# Mutating a nanobody against a Methylophilus DUF192 protein

A loop histidine, with a ring that can both pack and hydrogen-bond, marks the binding site on the target, a DUF192 domain-containing protein from Methylophilus. Nothing here was measured: all structures and effects on binding are computed.

Target sequence: MKVMILHSQRTIVSTLNVAEGYFSRLRGLMFRKALNSGEGLLIKPCKQIHTHFMRFPIDAIFMDHKNVVIHIEHGLRPWKITPFYKQALSVLEVNQGCAVDINLGDTLEIVK

Starting nanobody: EVQLVESGGGLVQAGGSLRLSCVASGINFARADLAWYRQPPGNERDWVATILPWVSGYADSVKGRFTVSRDNAKNTLYLQMNSLEPEDTATYYCWDLRNFIWGQGTLVTVSS

Structure prediction before any mutation:
């Protein structure tokens, strides 16, 4: 699965993992050494994340039920908690810097 | 429903020790993921320590002085604070990583 910016057709994730189960959503990226190039984790449902026991910074992209971007945490460091985003339904976690060309209000498309 | 109740705060002289307690309900405590945060007067909440069933982590400013632990029989999280400094003055909160639930806080004042 891939993630693309709808308006530009730019691929931002070439290898998407999805965390929908309770345990997989809880674990997230904890204890991992790195995300591979082009790798992303979609956590759904999700309105707030933490980075406890993470080993690298990320960009965290919060999206509503239509995959419209409502907030981006750029360069979110380990051992942090984000605000609660009431309108969020999911969070896409990517390597730091991968969200630089994404703007609030952009729609992200998940493509098989 | 998850509830967290902190206690054990108070006034202590610099160099002294204090043990905080956080009693948890509504969770499987033996498998819980819990943290201590603190909010110095007029400042943001800062991470102090996190405990999982198999690992714990500490902020650099408290390493070697503070110890997080749990007593599963009492559903209680502890923070043992030794060699207290005036900079440790804060309201201390316990936090549930899974449910994003905060306790009410307990005030620690360290006098010089």
């Amino acid at each position: 699965m891939k993630v693309m910016i709808l308006h530009s057709q730019r691929t931002i994730v070439s290898t998407l993992n999805v965390a929908e189960g309770y345990f997989s959503r809880l674990r997230g990226l904890m204890f991992r050494k790195a995300l591979n190039s082009g790798e992303g984790l979609l956590i759904k449902p999700c309105k707030q994340i933490h980075t406890h026991f993470m080993r690298f910074p990320i960009d965290a992209i919060f999206m509503d039920h239509k995959n419209v971007v409502i907030h981006i945490e750029h360069g979110l460091r380990p051992w942090k908690i984000t605000p609660f985003y009431k309108q969020a339904l999911s969070v896409l976690e990517v390597n730091q810097g991968c969200a630089v060309d994404i703007n609030l209000g952009d729609t992200l498309e998940i493509v098989k | 429903e998850v509830q967290l109740v902190e206690s054990g705060g108070g006034l202590v002289q610099a160099g002294g020790s204090l043990r905080l307690s956080c009693v948890a309900s509504g969770i499987n405590f033996a498998r819980a993921d819990l943290a201590w945060y603190r909010q110095p007067p007029g400042n943001e909440r800062d991470w102090v320590a996190t405990i999982l069933p198999w690992v714990s982590g500490y902020a650099d400013s408290v390493k070697g002085r503070f110890t997080v632990s749990r007593d599963n029989a009492k559903n209680t999280l502890y923070l043992q604070m030794n060699s207290l400094e005036p900079e440790d003055t804060a309201t201390y909160y316990c936090w549930d990583l899974r449910n994003f639930i905060w306790g009410q806080g307990t005030l620690v004042t360290v006098s010089s």

Numbering is sequential along each chain, without an antibody scheme. The histidine is the target's His52, which hydrogen-bonds to the binder's Tyr37 and Thr50. Each step mutates the reference, meaning the best binder so far.

## Step 1: L52P

The binder's Leu52, in CDR2, packs against the target's Phe31 and Phe53. The predicted effect of L52P is strongly unfavorable. No reliable complex emerges, perhaps because proline shortens the side chain and constrains the loop.

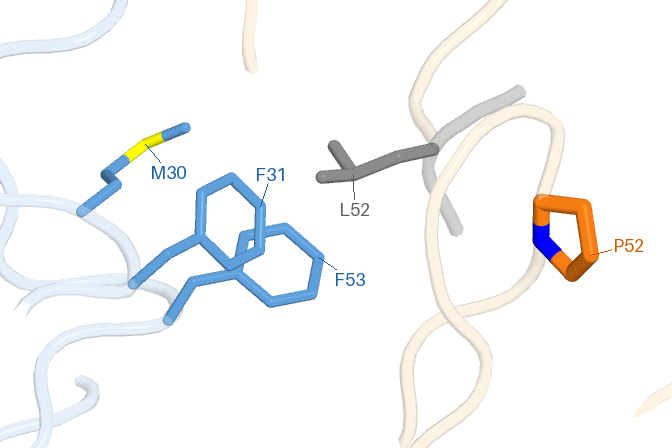
L52P near the target's Met30, Phe31 and Phe53, with the old side chain gray, the new orange and target residues blue. In every panel, a dashed line is a polar contact in that particular model; the text follows the consensus of the predictions, so the two can differ.

## Step 2: F100I

In CDR3, the binder's Phe100 lies against the target's Gln48, Ile49, His50 and Ile81. Modeling suggests that F100I greatly loosens binding. The variant cannot be placed with confidence; branched isoleucine is probably a poor substitute for a flat ring.

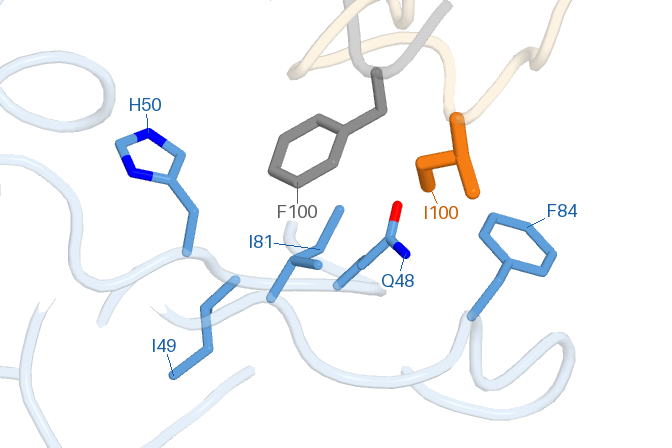
F100I near the target's Gln48, Ile49, His50 and Ile81.

## Step 3: L52W

L52W puts tryptophan where the binder's leucine meets the target's Phe31 and Phe53. In prediction, it performs far worse than the reference. Its placement is uncertain, and the indole may be too bulky for this spot.

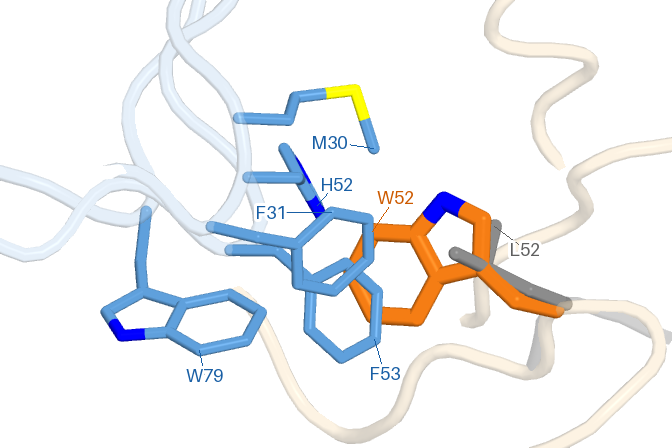
L52W, overlaid on the earlier design's pose, near the target's Phe31 and Phe53.

## Step 4: S56R

The binder's Ser56, in CDR2, only grazes the target's Phe53. Computed binding for S56R is about equivalent, and the reference stays. Arginine also just brushes that ring and presumably points toward solvent. The binder's Trp54 loses contact with the target's Phe31, at no apparent cost.

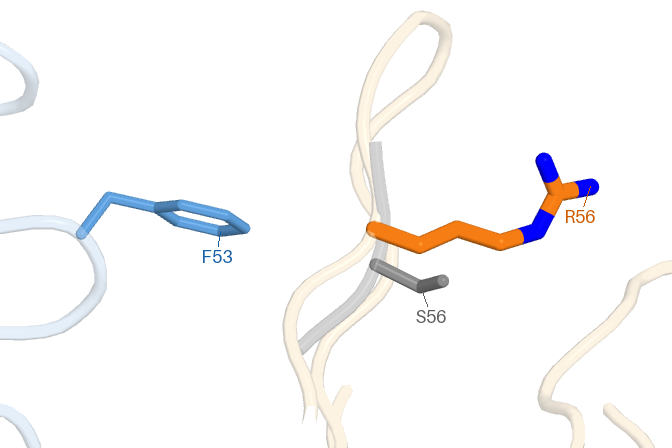
S56R beside the target's Phe53.

## Step 5: D33E

Asp33, in the binder's CDR1, has no lasting target contact. Per the model, D33E probably boosts affinity greatly, and it becomes the reference. Glutamate just reaches the target's helical Arg27. So light a contact hardly explains the gain, though the extra methylene likely brings opposite charges closer.

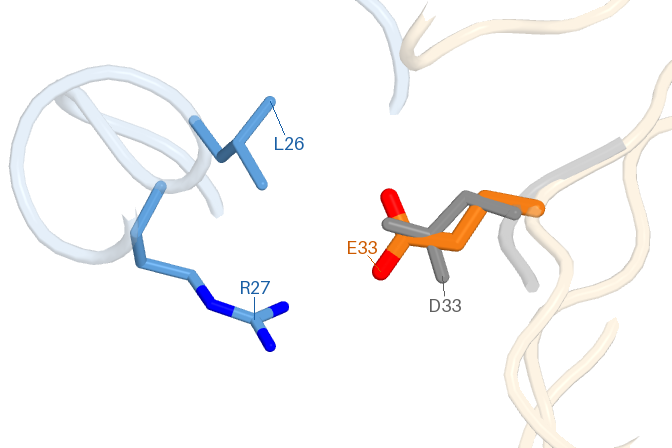
D33E near the target's Leu26 and Arg27.

## Step 6: G57S

The binder's Gly57, in CDR2, makes only glancing contact with the target's Phe53. G57S is expected to strengthen the interaction and is carried forward with D33E. Serine rests against the target's Phe53 and Trp79, plausibly filling space that glycine leaves empty.

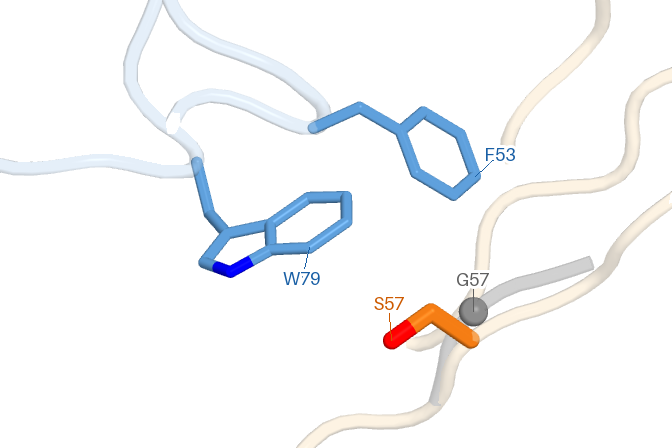
G57S near the target's Phe53 and Trp79.

## Step 7: L52P

In the updated reference, the binder's Leu52 still contacts the target's Phe31 and Phe53. The computed effect of L52P is again strongly unfavorable. No dependable binding mode appears, so the earlier gains evidently cannot offset proline here.

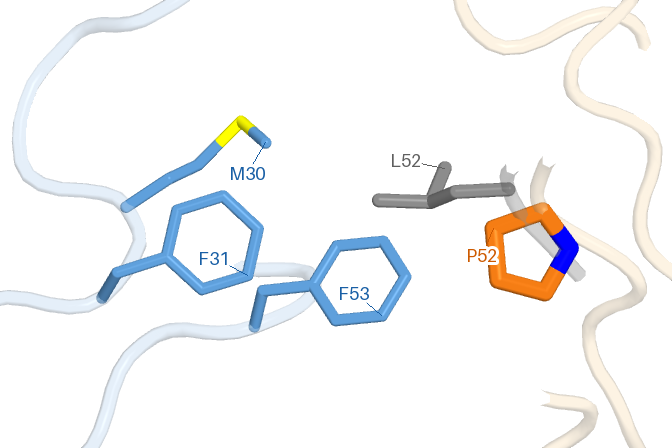
L52P near the target's Met30, Phe31 and Phe53.

## Step 8: L97E

The binder's Leu97, in CDR3, sits against the target's His50 and His52. Modeling indicates that L97E loosens binding sharply. The complex becomes uncertain, possibly because burying a carboxylate costs more than the histidines repay.

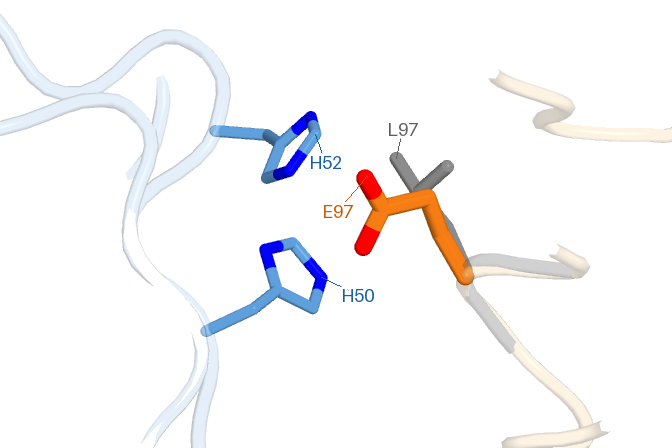
L97E, overlaid on the earlier design's pose, near the target's His50 and His52.

## Step 9: T50V

In CDR2, the binder's Thr50 hydrogen-bonds to the target's His52 and packs against it and Phe53. T50V is predicted to perform far worse than the reference. Valine keeps the packing and adds the target's Trp79, but loses the hydrogen bond. The binder's Arg98 also trades an unfavorable approach to the target's Arg27 for a hydrogen bond to Tyr22. Since valine and threonine are nearly the same shape, the missing hydroxyl is the likely cause.

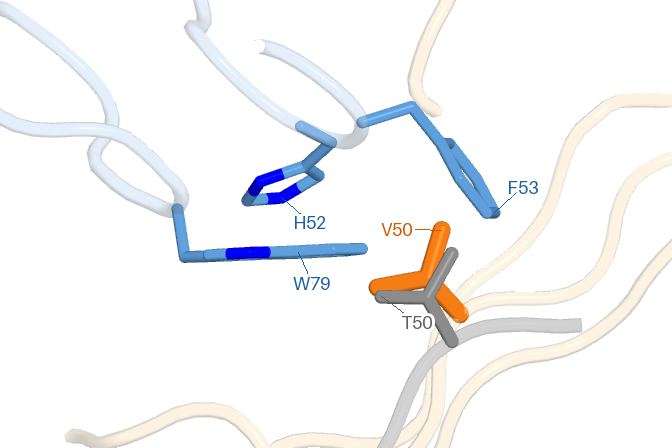
T50V near the target's His52, Phe53 and Trp79.

## Step 10: W95Y

The binder's Trp95, in CDR3, spans the target's His50, His52 and Ile81. Modeled binding for W95Y is judged far worse. Tyrosine retains only Ile81, suggesting that the broader indole is needed to cover the histidines.

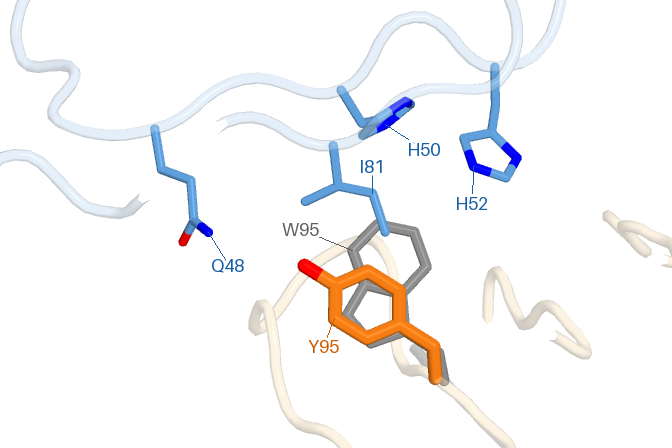
W95Y near the target's His50, His52 and Ile81.

## Step 11: T50L

T50L replaces the binder threonine that hydrogen-bonds to the target's His52 and touches Phe53. Per the model, it probably lowers affinity greatly. No credible complex forms. Like valine, leucine lacks the hydroxyl, and its bulk may add crowding.

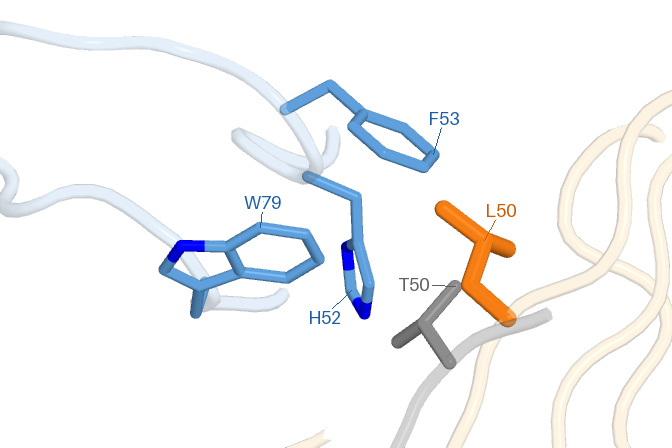
T50L near the target's His52, Phe53 and Trp79.

## Step 12: E33Q

In the current reference, the binder's Glu33 forms a salt bridge with the target's Arg27. E33Q is expected to weaken the interaction severely. Glutamine merely skims the target's Leu26, while the binder's Arg98 leaves Arg27 and hydrogen-bonds to the target's Tyr22. With side-chain length preserved, the lost charge seems responsible.

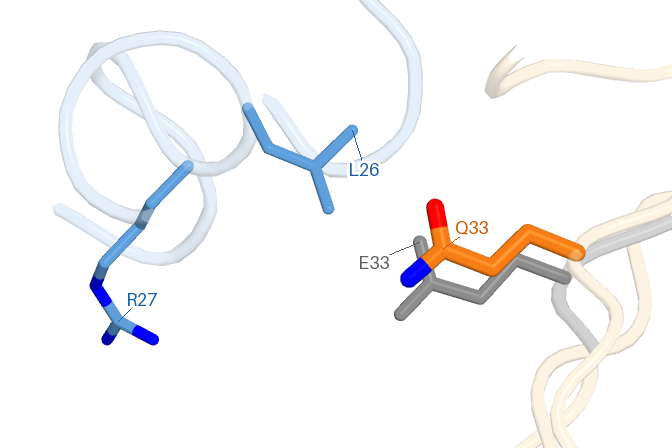
E33Q near the target's Leu26 and Arg27.

## Step 13: S57T

The binder's Ser57 nestles against the target's Phe53 and Trp79. The predicted effect of S57T is strongly unfavorable. Threonine keeps these contacts, while the binder's Trp54 loses the target's Phe31. That loss was harmless with S56R, so the contacts leave this result unexplained.

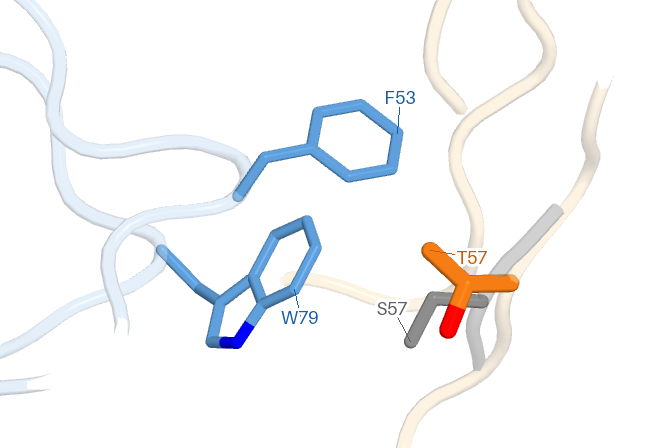
S57T near the target's Phe53 and Trp79.

## Step 14: L97A

L97A trims the binder leucine that covers the target's His50 and His52. The modeled complex suggests that it loosens binding. Alanine scarcely reaches His50, and the interface rearranges. The binder's Glu33 swaps its salt bridge for a hydrogen bond to the target's His52, and the binder's Arg98 engages the target's Tyr22. The binder's Trp54 and Ser57 lose the target's Phe31 and Phe53, respectively. Leucine may therefore help seat neighboring contacts.

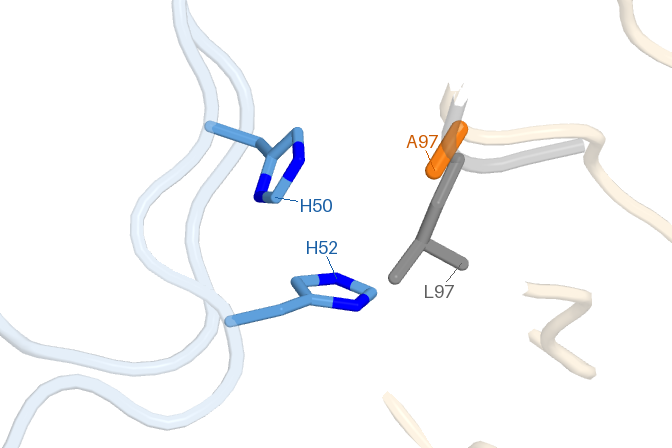
L97A near the target's His50 and His52.

## Step 15: L97S

L97S puts serine at the same binder position, facing the target's His50 and His52. It performs far worse than the reference in prediction, with no trustworthy placement. Glutamate, alanine and serine together suggest that losing nonpolar bulk hurts and adding polarity hurts further.

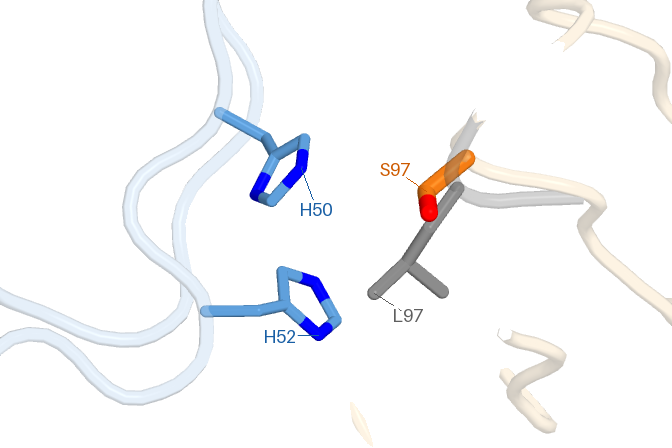
L97S, overlaid on the earlier design's pose, near the target's His50 and His52.

## Step 16: F100H

The binder's Phe100 still contacts the target's Gln48, Ile49, His50 and Ile81. Computed binding for F100H is far worse. Histidine hydrogen-bonds to Gln48 and packs only there. The binder's Trp95 loses the target's His52, although the binder's Tyr37 gains a hydrogen bond to the backbone of the target's Trp79. The smaller, more polar ring apparently sacrifices too much packing.

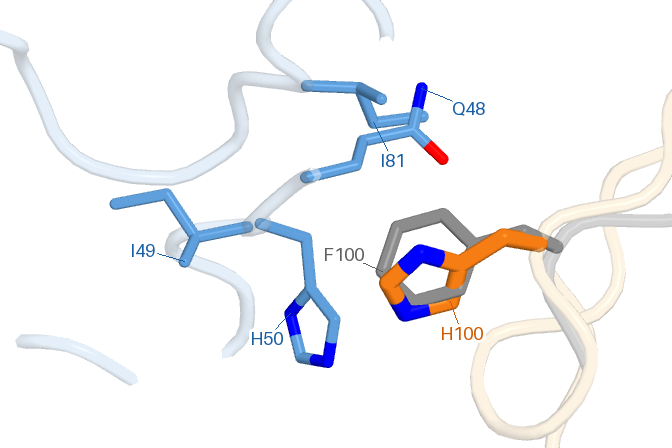
F100H near the target's Gln48, Ile49, His50 and Ile81.

## Step 17: F100Y

F100Y adds a hydroxyl to the binder ring lying against the target's Gln48, Ile49, His50 and Ile81. Per the model, it probably boosts affinity, and it joins the reference. Tyrosine keeps all that packing and hydrogen-bonds to the backbone of Gln48 and His50. Unlike histidine, it seems to add polar anchoring without sacrificing fit.

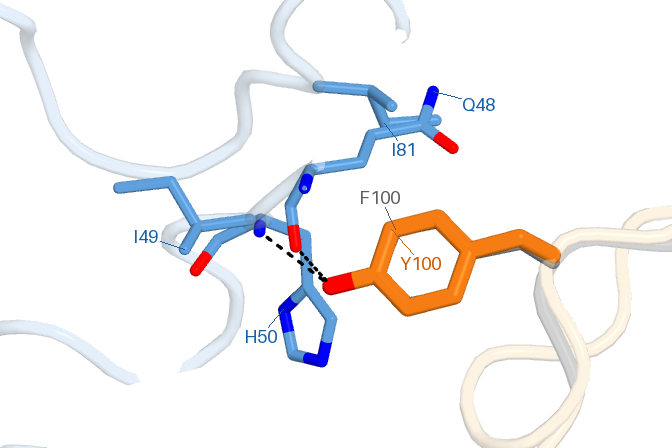
F100Y near the target's Gln48, Ile49, His50 and Ile81.

## Step 18: E33D

E33D shortens the binder glutamate that pairs with the target's Arg27. This reversal is expected to weaken the interaction. Aspartate holds no stable target contact. Taken with E33Q, this suggests that the position needs both charge and reach.

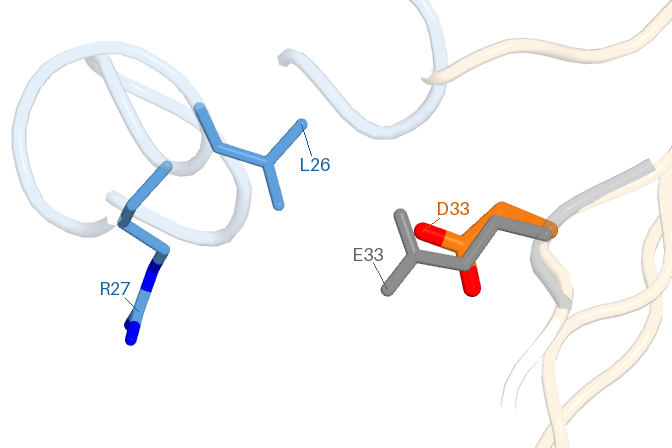
E33D near the target's Leu26 and Arg27.

## The design with D33E/G57S/F100Y

The best design overall carries D33E/G57S/F100Y. Its interface is modeled with confidence, and its predicted binding is far better than the starting nanobody's.

Final nanobody: EVQLVESGGGLVQAGGSLRLSCVASGINFARAELAWYRQPPGNERDWVATILPWVSSYADSVKGRFTVSRDNAKNTLYLQMNSLEPEDTATYYCWDLRNYIWGQGTLVTVSS

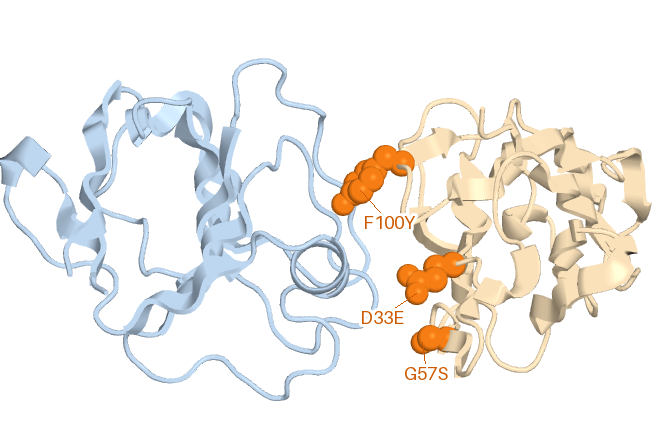
The whole final complex, with the target pale blue, the binder pale orange and side chains that differ from the start as orange spheres.

## What the target wants from a binder

Around the target's His50 and His52, the predictions favor broad packing with well-placed hydroxyls. The binder's Trp95 and Leu97 cover the histidines, Thr50 hydrogen-bonds to His52, and Tyr100 combines ring packing with hydrogen bonds to the target's backbone. The binder's framework residues Tyr37, Trp47 and Trp102 also contact the target, but remain untested.

Against the target's Phe31, Phe53 and Trp79, the predictions favor closely matched sizes: leucine at binder position 52 and serine at 57. The target's Arg27 is best met by glutamate at binder position 33, while position 56 tolerates arginine.

In the binder, the predictions argue against proline or tryptophan at 52, nonpolar replacements at 50, threonine at 57, a smaller ring at 95, small or polar residues at 97, isoleucine or histidine at 100, and a shorter or neutral side chain at 33.